# Substitutions in a minibinder against a Helicobacter Impact-domain protein

A lone tryptophan, set in a β-strand, marked the binding site on the target, an Impact N-terminal domain-containing protein from Helicobacter. The binder was a 67-residue miniprotein. All structures and binding outcomes described here were computed, and none was measured.

Target sequence: MQYFIYQENTARSKEEIIFECKGSKFIALLFPLDIATNTTLDSNQTLRNEILAKLQAAHKKAVHFVWAFRILNEYQQIIEGSSDDGEPKGSAGVPMLEVLRGKGLINIFCVCIRYFGGTKLGVGGLVRAYTQATLQTITLAENLGQILPYQAKDIISIHVKSSAYNKILHLATQHKLEVIDREFLQTSITLQLQGSATNLENFSKEYKNLYYDSNMS

Starting binder: MSKPLRFSDDGNDYEMYRLRDRDGNLYARMTSKDGKLYNEQLPPSVDSLSLEELFERFKDDLLRIVR

Backbone model:
Amino acid sequence: MQYFIYQENTARSKEEIIFECKGSKFIALLFPLDIATNTTLDSNQTLRNEILAKLQAAHKKAVHFVWAFRILNEYQQIIEGSSDDGEPKGSAGVPMLEVLRGKGLINIFCVCIRYFGGTKLGVGGLVRAYTQATLQTITLAENLGQILPYQAKDIISIHVKSSAYNKILHLATQHKLEVIDREFLQTSITLQLQGSATNLENFSKEYKNLYYDSNMS
Amino acid sequence: MSKPLRFSDDGNDYEMYRLRDRDGNLYARMTSKDGKLYNEQLPPSVDSLSLEELFERFKDDLLRIVR
């Protein structure tokens, strides 16, 4: 199953698309839930609440902050949710969640901000509006190169001599691996390295070519 | 039709259901009256558990999801 993630460009302001429907304005915004392989529900929830609080402070005249999220946990299981935030039940959050799911998006939070204006839309109109607003912001992100294939991160544990430690850290960096834990013993160090399966495999091949002895125990 | 499991957390009432998507993936779905909905994917090994057994086994995760 191929998943995709959203990458935010921190060097420039977040671009907005306003979807207008019968006088109401819908602004759908994407946020990464960029969490390491040990993603916890608590840290993910804290980040979502912080984003919502900032948006509510910035958009004081908006009537609804509808949201949906999808995460892939460390067990390769989907956890997802949505909120209508006062819209009729099932008319807002679920349509947005369905768009995220249909696009295979994970580790993502979408908030659609609504400013009421003009004519009431009814449930069917709301479903279509939240669907279209979400699709438009995803299309913008795709056009900006911000939607990327998901690369599952694996963890390996290695045991290295203390004398090789700096060399191994440089090698891990060259292979785009992250050191997520280390344990110092008398003459050896245990490292936990995280990265893509391909990068870990390439690291392991080069690591074994550098050291022919079995100092991994 | 099916009997949901009802539970409360921090003054909020939820209903929990088992559901399966079109690809056969098993989920615990939780809904609230205020329009929140959550799905947690479950491993296939728990397909035979009752709704009450699922809740007790996954209670900590389920409560964290809705908070």
């Amino acid at each position: 199953m191929q998943y995709f993630i959203y990458q935010e460009n921190t060097a420039r302001s977040k671009e907005e698309i306003i979807f207008e429907c019968k006088g109401s304005k819908f602004i759908a915004l994407l946020f990464p839930l960029d969490i390491a392989t040990n993603t916890t529900l608590d840290s993910n929830q804290t980040l979502r609440n912080e984003i919502l609080a900032k948006l509510q402070a910035a958009h004081k005249k908006a009537v609804h902050f509808v949201w949906a999220f999808r995460i892939l946990n460390e067990y390769q299981q989907i956890i997802e949710g949505s909120s209508d935030d006062g819209e009729p039940k099932g008319s807002a959050g679920v349509p947005m969640l369905e768009v995220l799911r249909g696009k295979g998006l994970i580790n993502i939070f979408c908030v659609c901000i609504r400013y009421f204006g003009g004519t009431k839309l009814g449930v069917g109109g709301l479903v279509r509006a939240y669907t279209q607003a979400t699709l438009q912001t995803i299309t913008l992100a795709e056009n900006l190169g911000q939607i990327l294939p998901y690369q599952a991160k694996d963890i390996i544990s290695i045991h290295v001599k203390s004398s090789a430690y700096n060399k191994i850290l440089h090698l891990a960096t060259q292979h785009k691996l992250e050191v997520i834990d280390r344990e110092f013993l008398q003459t050896s160090i245990t490292l936990q390295l995280q990265g893509s399966a391909t990068n870990l495999e390439n690291f392991s091949k080069e690591y074994k070519n550098l050291y022919y002895d079995s100092n991994m125990s | 039709m099916s009997k949901p499991l009802r539970f409360s957390d921090d003054g909020n009432d939820y209903e929990m259901y088992r559901l399966r998507d079109r690809d056969g993936n098993l989920y615990a779905r939780m809904t609230s009256k205020d329009g929140k909905l959550y799905n947690e994917q479950l491993p296939p090994s728990v397909d035979s558990l009752s709704l009450e057994e699922l809740f007790e086994r996954f209670k900590d995760d389920l409560l964290r999801i809705v908070r």

The binder's fourth strand paired with the target's: binder Gly35, Leu37, Asn39 and Gln41 formed backbone hydrogen bonds with target Asp84, Ser82, Glu80 and Ile78, respectively. Binder Tyr38 rested on target Trp67, and binder Ile65, in the helix, lay against target Leu41 and Ile79. Each round altered the incumbent, the best design up to that point, and was compared with it.

## Round 1. E40D and R67V

E40D shortened a binder strand residue that grazed target Ile78 and Ile79, and R67V replaced the terminal arginine, whose backbone hydrogen-bonded to target Gln45. The variant was predicted to bind far worse and was dropped. It could not be placed reliably on the target, and either substitution may have been responsible.

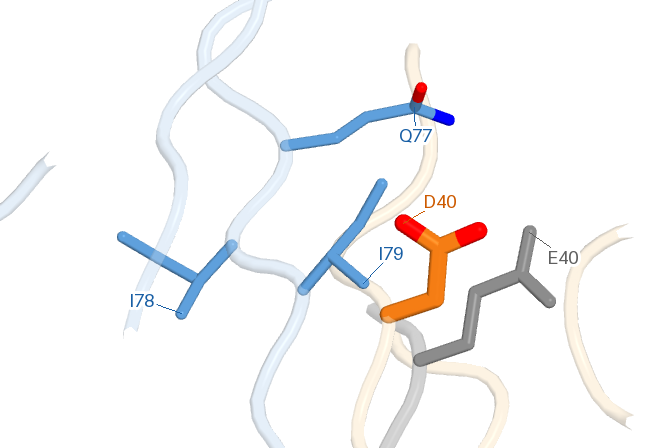
Binder E40D beside target Gln77, Ile78 and Ile79, with the old side chain gray, the new one orange and target residues blue. Dashes in these pictures mark polar contacts in a single prediction; only those that persist from model to model count as bonds in the text.

## Round 2. K36T and P43Q

Binder Lys36 lay against target Ser83, while Pro43, in the loop after the pairing strand, brushed target Gln77. K36T with P43Q brought a large predicted loss, and the incumbent stayed. The binding arrangement became uncertain. Shortening the lysine or freeing the proline's constrained backbone could each have contributed.

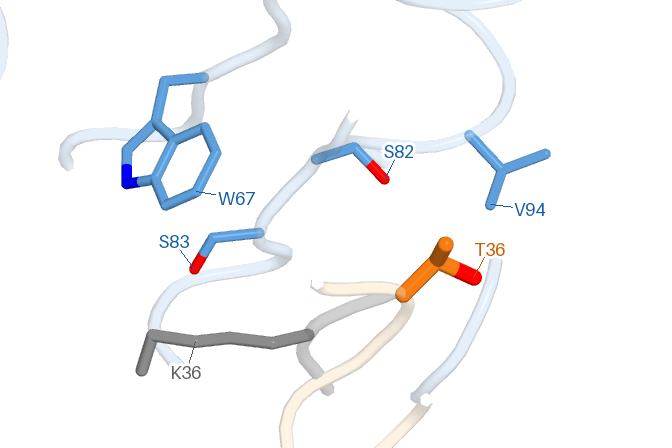
Binder K36T, overlaid on the earlier pose, with target Trp67, Ser82, Ser83 and Val94.

## Round 3. K36Y

K36Y put an aromatic ring in place of the binder lysine next to target Ser83. The modelled interaction got much weaker, so the lysine was kept. The tyrosine packed against both Ser83 and Trp67 of the target, an added contact that did not explain the loss.

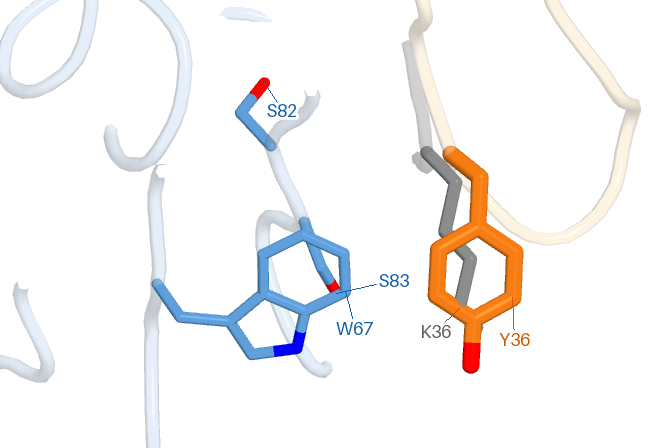
Binder K36Y with target Trp67, Ser82 and Ser83.

## Round 4. N25Y and L42Y

Tyrosines replaced binder Asn25, a third-strand residue with no lasting target contact, and Leu42, a loop residue that skimmed target Gln77. This variant was expected to be a far weaker binder and was discarded. Tyr25 found no steady partner and Tyr42 still only skimmed Gln77, leaving the cause unclear.

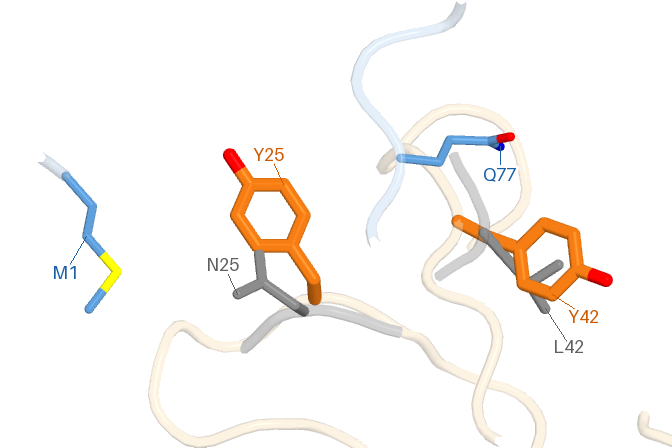
Binder L42Y and N25Y with target Met1 and Gln77.

## Round 5. N39K

N39K changed a binder strand residue that paired with target Glu80 through the backbone, made a further hydrogen bond to it and packed against it. A large predicted loss followed, and the asparagine stayed. No dependable pose emerged. Although lysine could in principle attract the glutamate, the short, neutral amide probably fitted its hydrogen-bonding geometry better.

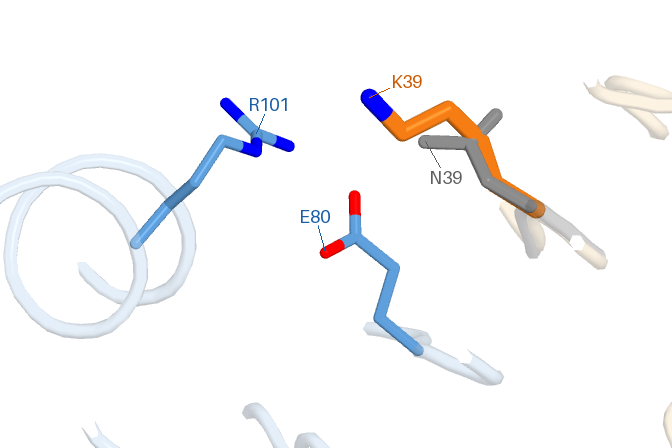
Binder N39K, overlaid on the earlier pose, with target Glu80 and Arg101.

## Round 6. L37H and Q41N

L37H and Q41N both fell in the binder's pairing strand. Leu37 shared backbone hydrogen bonding with target Ser82; Gln41 packed against target Gln77 and Ile78 and bonded to the Ile78 backbone. The pair was predicted to bind much worse and was rejected. The model settled on no clear pose. A more polar residue at 37 or a shorter reach at 41 may have disturbed the pairing.

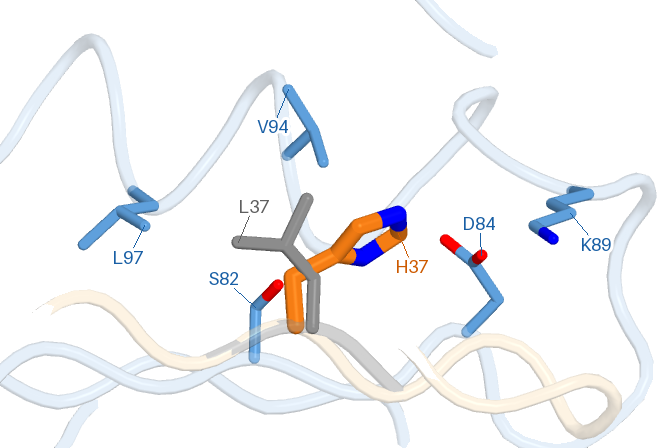
Binder L37H with target Ser82, Asp84, Lys89, Val94 and Leu97.

## Round 7. Y38F and Q41R

Y38F removed the hydroxyl from the binder ring lying on target Trp67, Phe69 and Gly81, while Q41R replaced the glutamine bonded to target Ile78. The modelled interaction became far weaker, and the incumbent stood. The variant lacked a trustworthy pose, and this round alone could not separate the two substitutions.

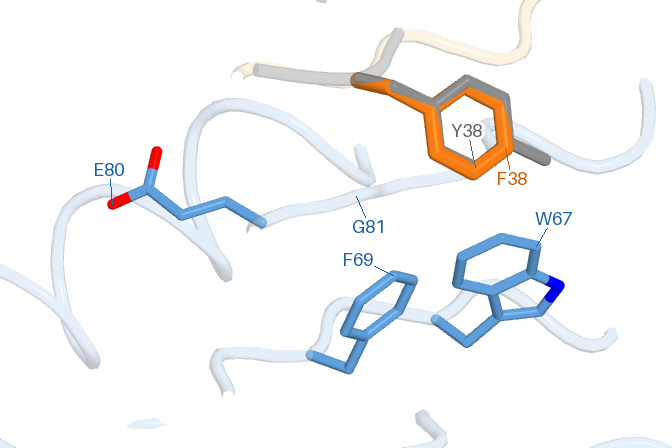
Binder Y38F with target Trp67, Phe69, Glu80 and Gly81.

## Round 8. R67K

R67K kept the positive charge on the binder's last residue, whose backbone bonded to target Gln45. Predicted binding was essentially unchanged, and the arginine was retained. Lysine preserved the bond, as seemed reasonable for a main-chain contact. Elsewhere, binder Arg29 came near the like-charged target Arg101, without evident net cost.

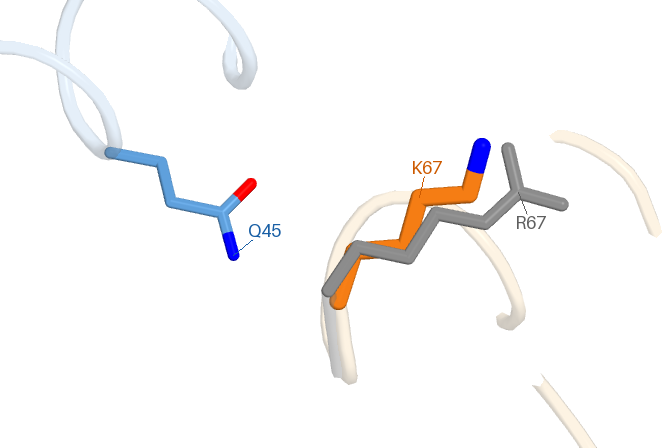
Binder R67K with target Gln45.

## Round 9. Y27W and D61E

Y27W enlarged a ring in the binder's third strand that packed against target Ile78. D61E lengthened a helix residue that lightly touched target Leu41. The variant was predicted to bind better and became the incumbent. Trp27 stayed on Ile78, while Glu61 brushed target Leu41, Asn73 and Ile79. Broader cover of the isoleucine or the glutamate's longer reach may have helped, but neither was tested alone.

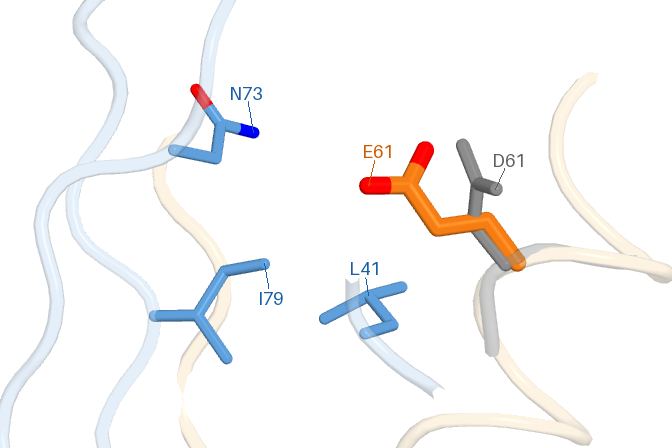
Binder D61E with target Leu41, Asn73 and Ile79.

## Round 10. P43L

P43L exchanged the binder's loop proline, in slight contact with target Gln77, for leucine. The result was a large predicted loss, and the proline stayed. The pose became unreliable. So slight a contact hardly explained this; the proline more likely shaped the loop leaving the pairing strand.

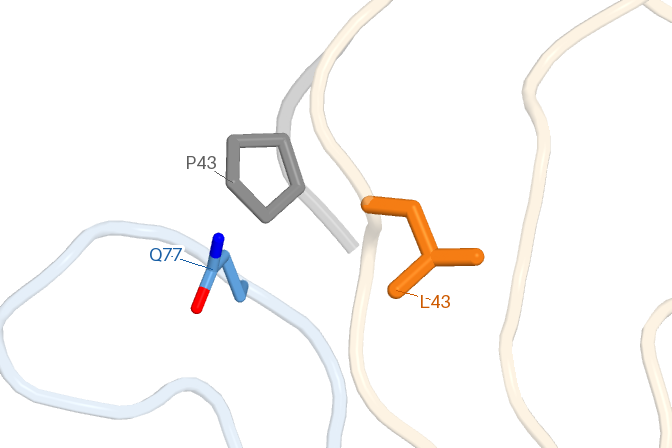
Binder P43L, overlaid on the earlier pose, with target Gln77.

## Round 11. Y38E and P43Q

Y38E replaced the binder ring on target Trp67, Phe69 and Gly81 with an acid, and P43Q replaced the proline near target Gln77. The variant was expected to be a much weaker binder and was set aside. Glu38 left the aromatic pair and only grazed target Ile79, Glu80 and Gly81. Gln43 brushed target Tyr75 and Gln77, and binder Arg64 packed against target Asp42. Lost aromatic packing was a plausible cause, though every variant lacking Pro43 had also fared badly.

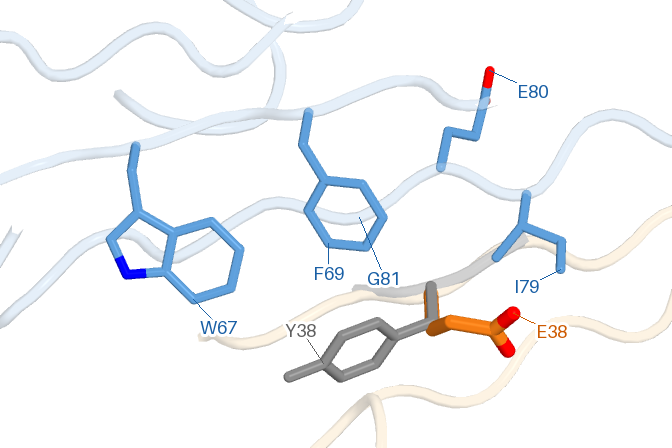
Binder Y38E with target Trp67, Phe69, Ile79, Glu80 and Gly81.

## Round 12. E40M

E40M removed the charge from a binder strand residue that made only glancing contact with target Gln77, Ile78 and Ile79. The modelled interaction got stronger, and this design became the incumbent. Met40 packed against Ile79, and binder Trp27 gained contact with target Glu80. A flexible, nonpolar side chain probably suited the isoleucine's hydrocarbon surface better than a carboxylate, which is costly to shield from water.

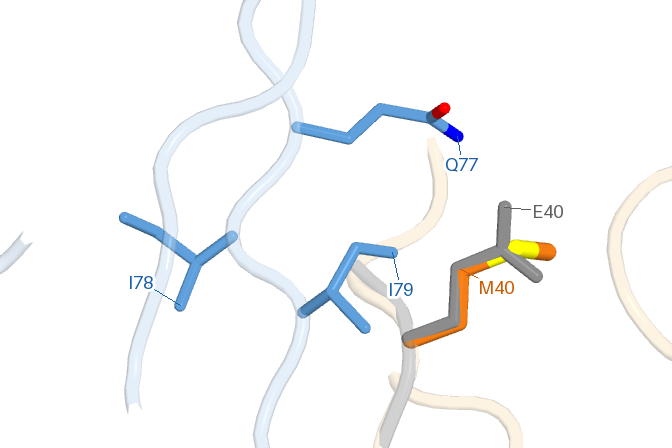
Binder E40M with target Gln77, Ile78 and Ile79.

## Round 13. Q41L and F58Y

Binder Gln41 now hydrogen-bonded with target Gln77 as well as Ile78, while Phe58, in the helix, had no steady target contact. With Q41L and F58Y, the design was predicted to bind worse and was not kept. Leu41 preserved backbone pairing and packing with Ile78 but lost the additional bond to its backbone and the bond with Gln77. Tyr58 merely grazed Gln77. Loss of the amide was a plausible cause, although F58Y may have contributed.

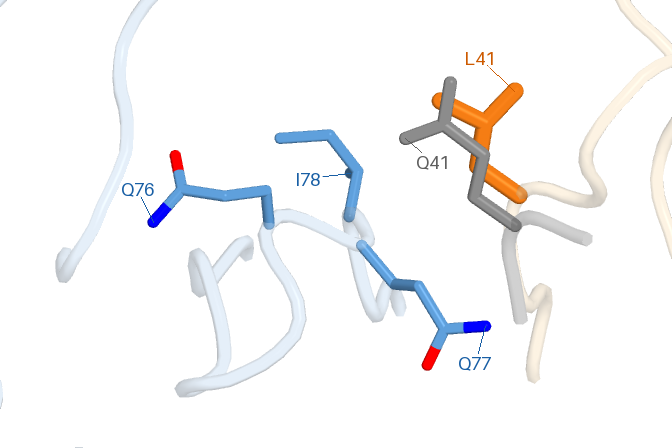
Binder Q41L with target Gln76, Gln77 and Ile78.

## Round 14. R64L

R64L replaced a binder helix residue that packed against target Leu41 and formed a salt bridge with target Asp42. There was no clear predicted gain or loss, so the incumbent remained. Leucine kept the packing, but the salt bridge disappeared, as did the contact between binder Trp27 and target Glu80. Either these added little, or leucine's nonpolar surface compensated.

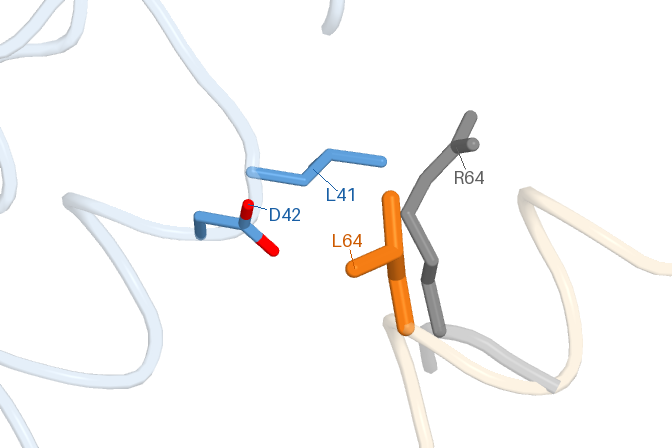
Binder R64L with target Leu41 and Asp42.

## Round 15. K33E

K33E reversed the charge of a binder loop residue with no persistent target contact. The variant was expected to bind about as well as the incumbent and was not adopted. Glu33 just reached target Lys89, probably too loosely for the opposite charges to matter.

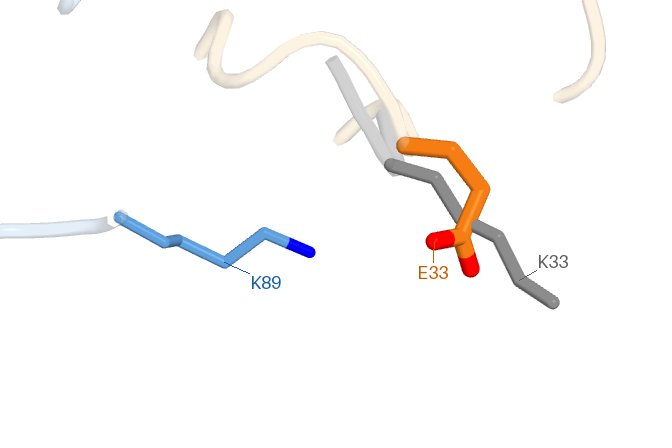
Binder K33E with target Lys89.

## Round 16. Y38F

Y38F, this time alone, took the hydroxyl off the binder ring against target Trp67, Phe69 and Gly81. The modelled interaction held about steady, and the tyrosine was retained. Phenylalanine kept the same packing, suggesting that the ring mattered more than the hydroxyl. This pointed to Q41R as the likelier problem in round 7, although the incumbent had since changed.

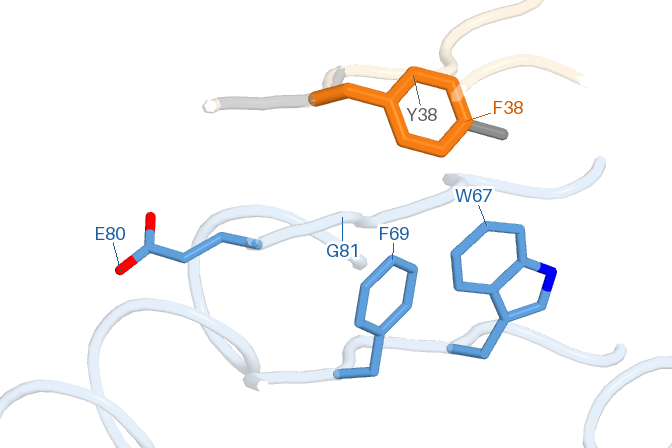
Binder Y38F, with the old binder overlaid on the new pose, beside target Trp67, Phe69, Glu80 and Gly81.

## The resulting design

The best design came from round 12 and carried Y27W, E40M and D61E. It was predicted to bind far better than the starting binder, with a confidently modelled interface.

Final binder: MSKPLRFSDDGNDYEMYRLRDRDGNLWARMTSKDGKLYNMQLPPSVDSLSLEELFERFKDELLRIVR

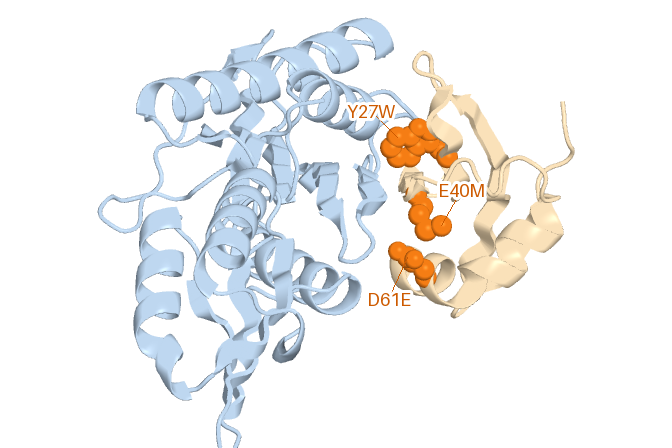
The final complex, with the target pale blue, the binder pale orange and side chains differing from the start as orange spheres.

## What the target wanted from a binder

The predictions favored a binder strand, residues 35 to 41, paired through its backbone with the target's stretch from Ile78 to Asp84. Along it, they favored lysine at 36 beside target Trp67 and Ser83, tyrosine or phenylalanine at 38 on Trp67 and Phe69, asparagine at 39 against Glu80, and nonpolar methionine at 40 on Ile79. Leu37 and the hydrogen-bonding Gln41 appeared worth keeping, though both were changed only alongside other substitutions.

Beyond that strand, the favored binder had Pro43 in the loop, Trp27 over target Ile78 in combination with Glu61, and the untested Ile65 against target Leu41 and Ile79. Binder positions 33, 64 and 67 tolerated glutamate, leucine and lysine, respectively, without a predicted gain.

The clearest substitutions to avoid were K36Y, N39K and P43L, each a large predicted loss on its own. With less certainty, the predictions also disfavored an acid at binder position 38 and any of the tested replacements for Gln41.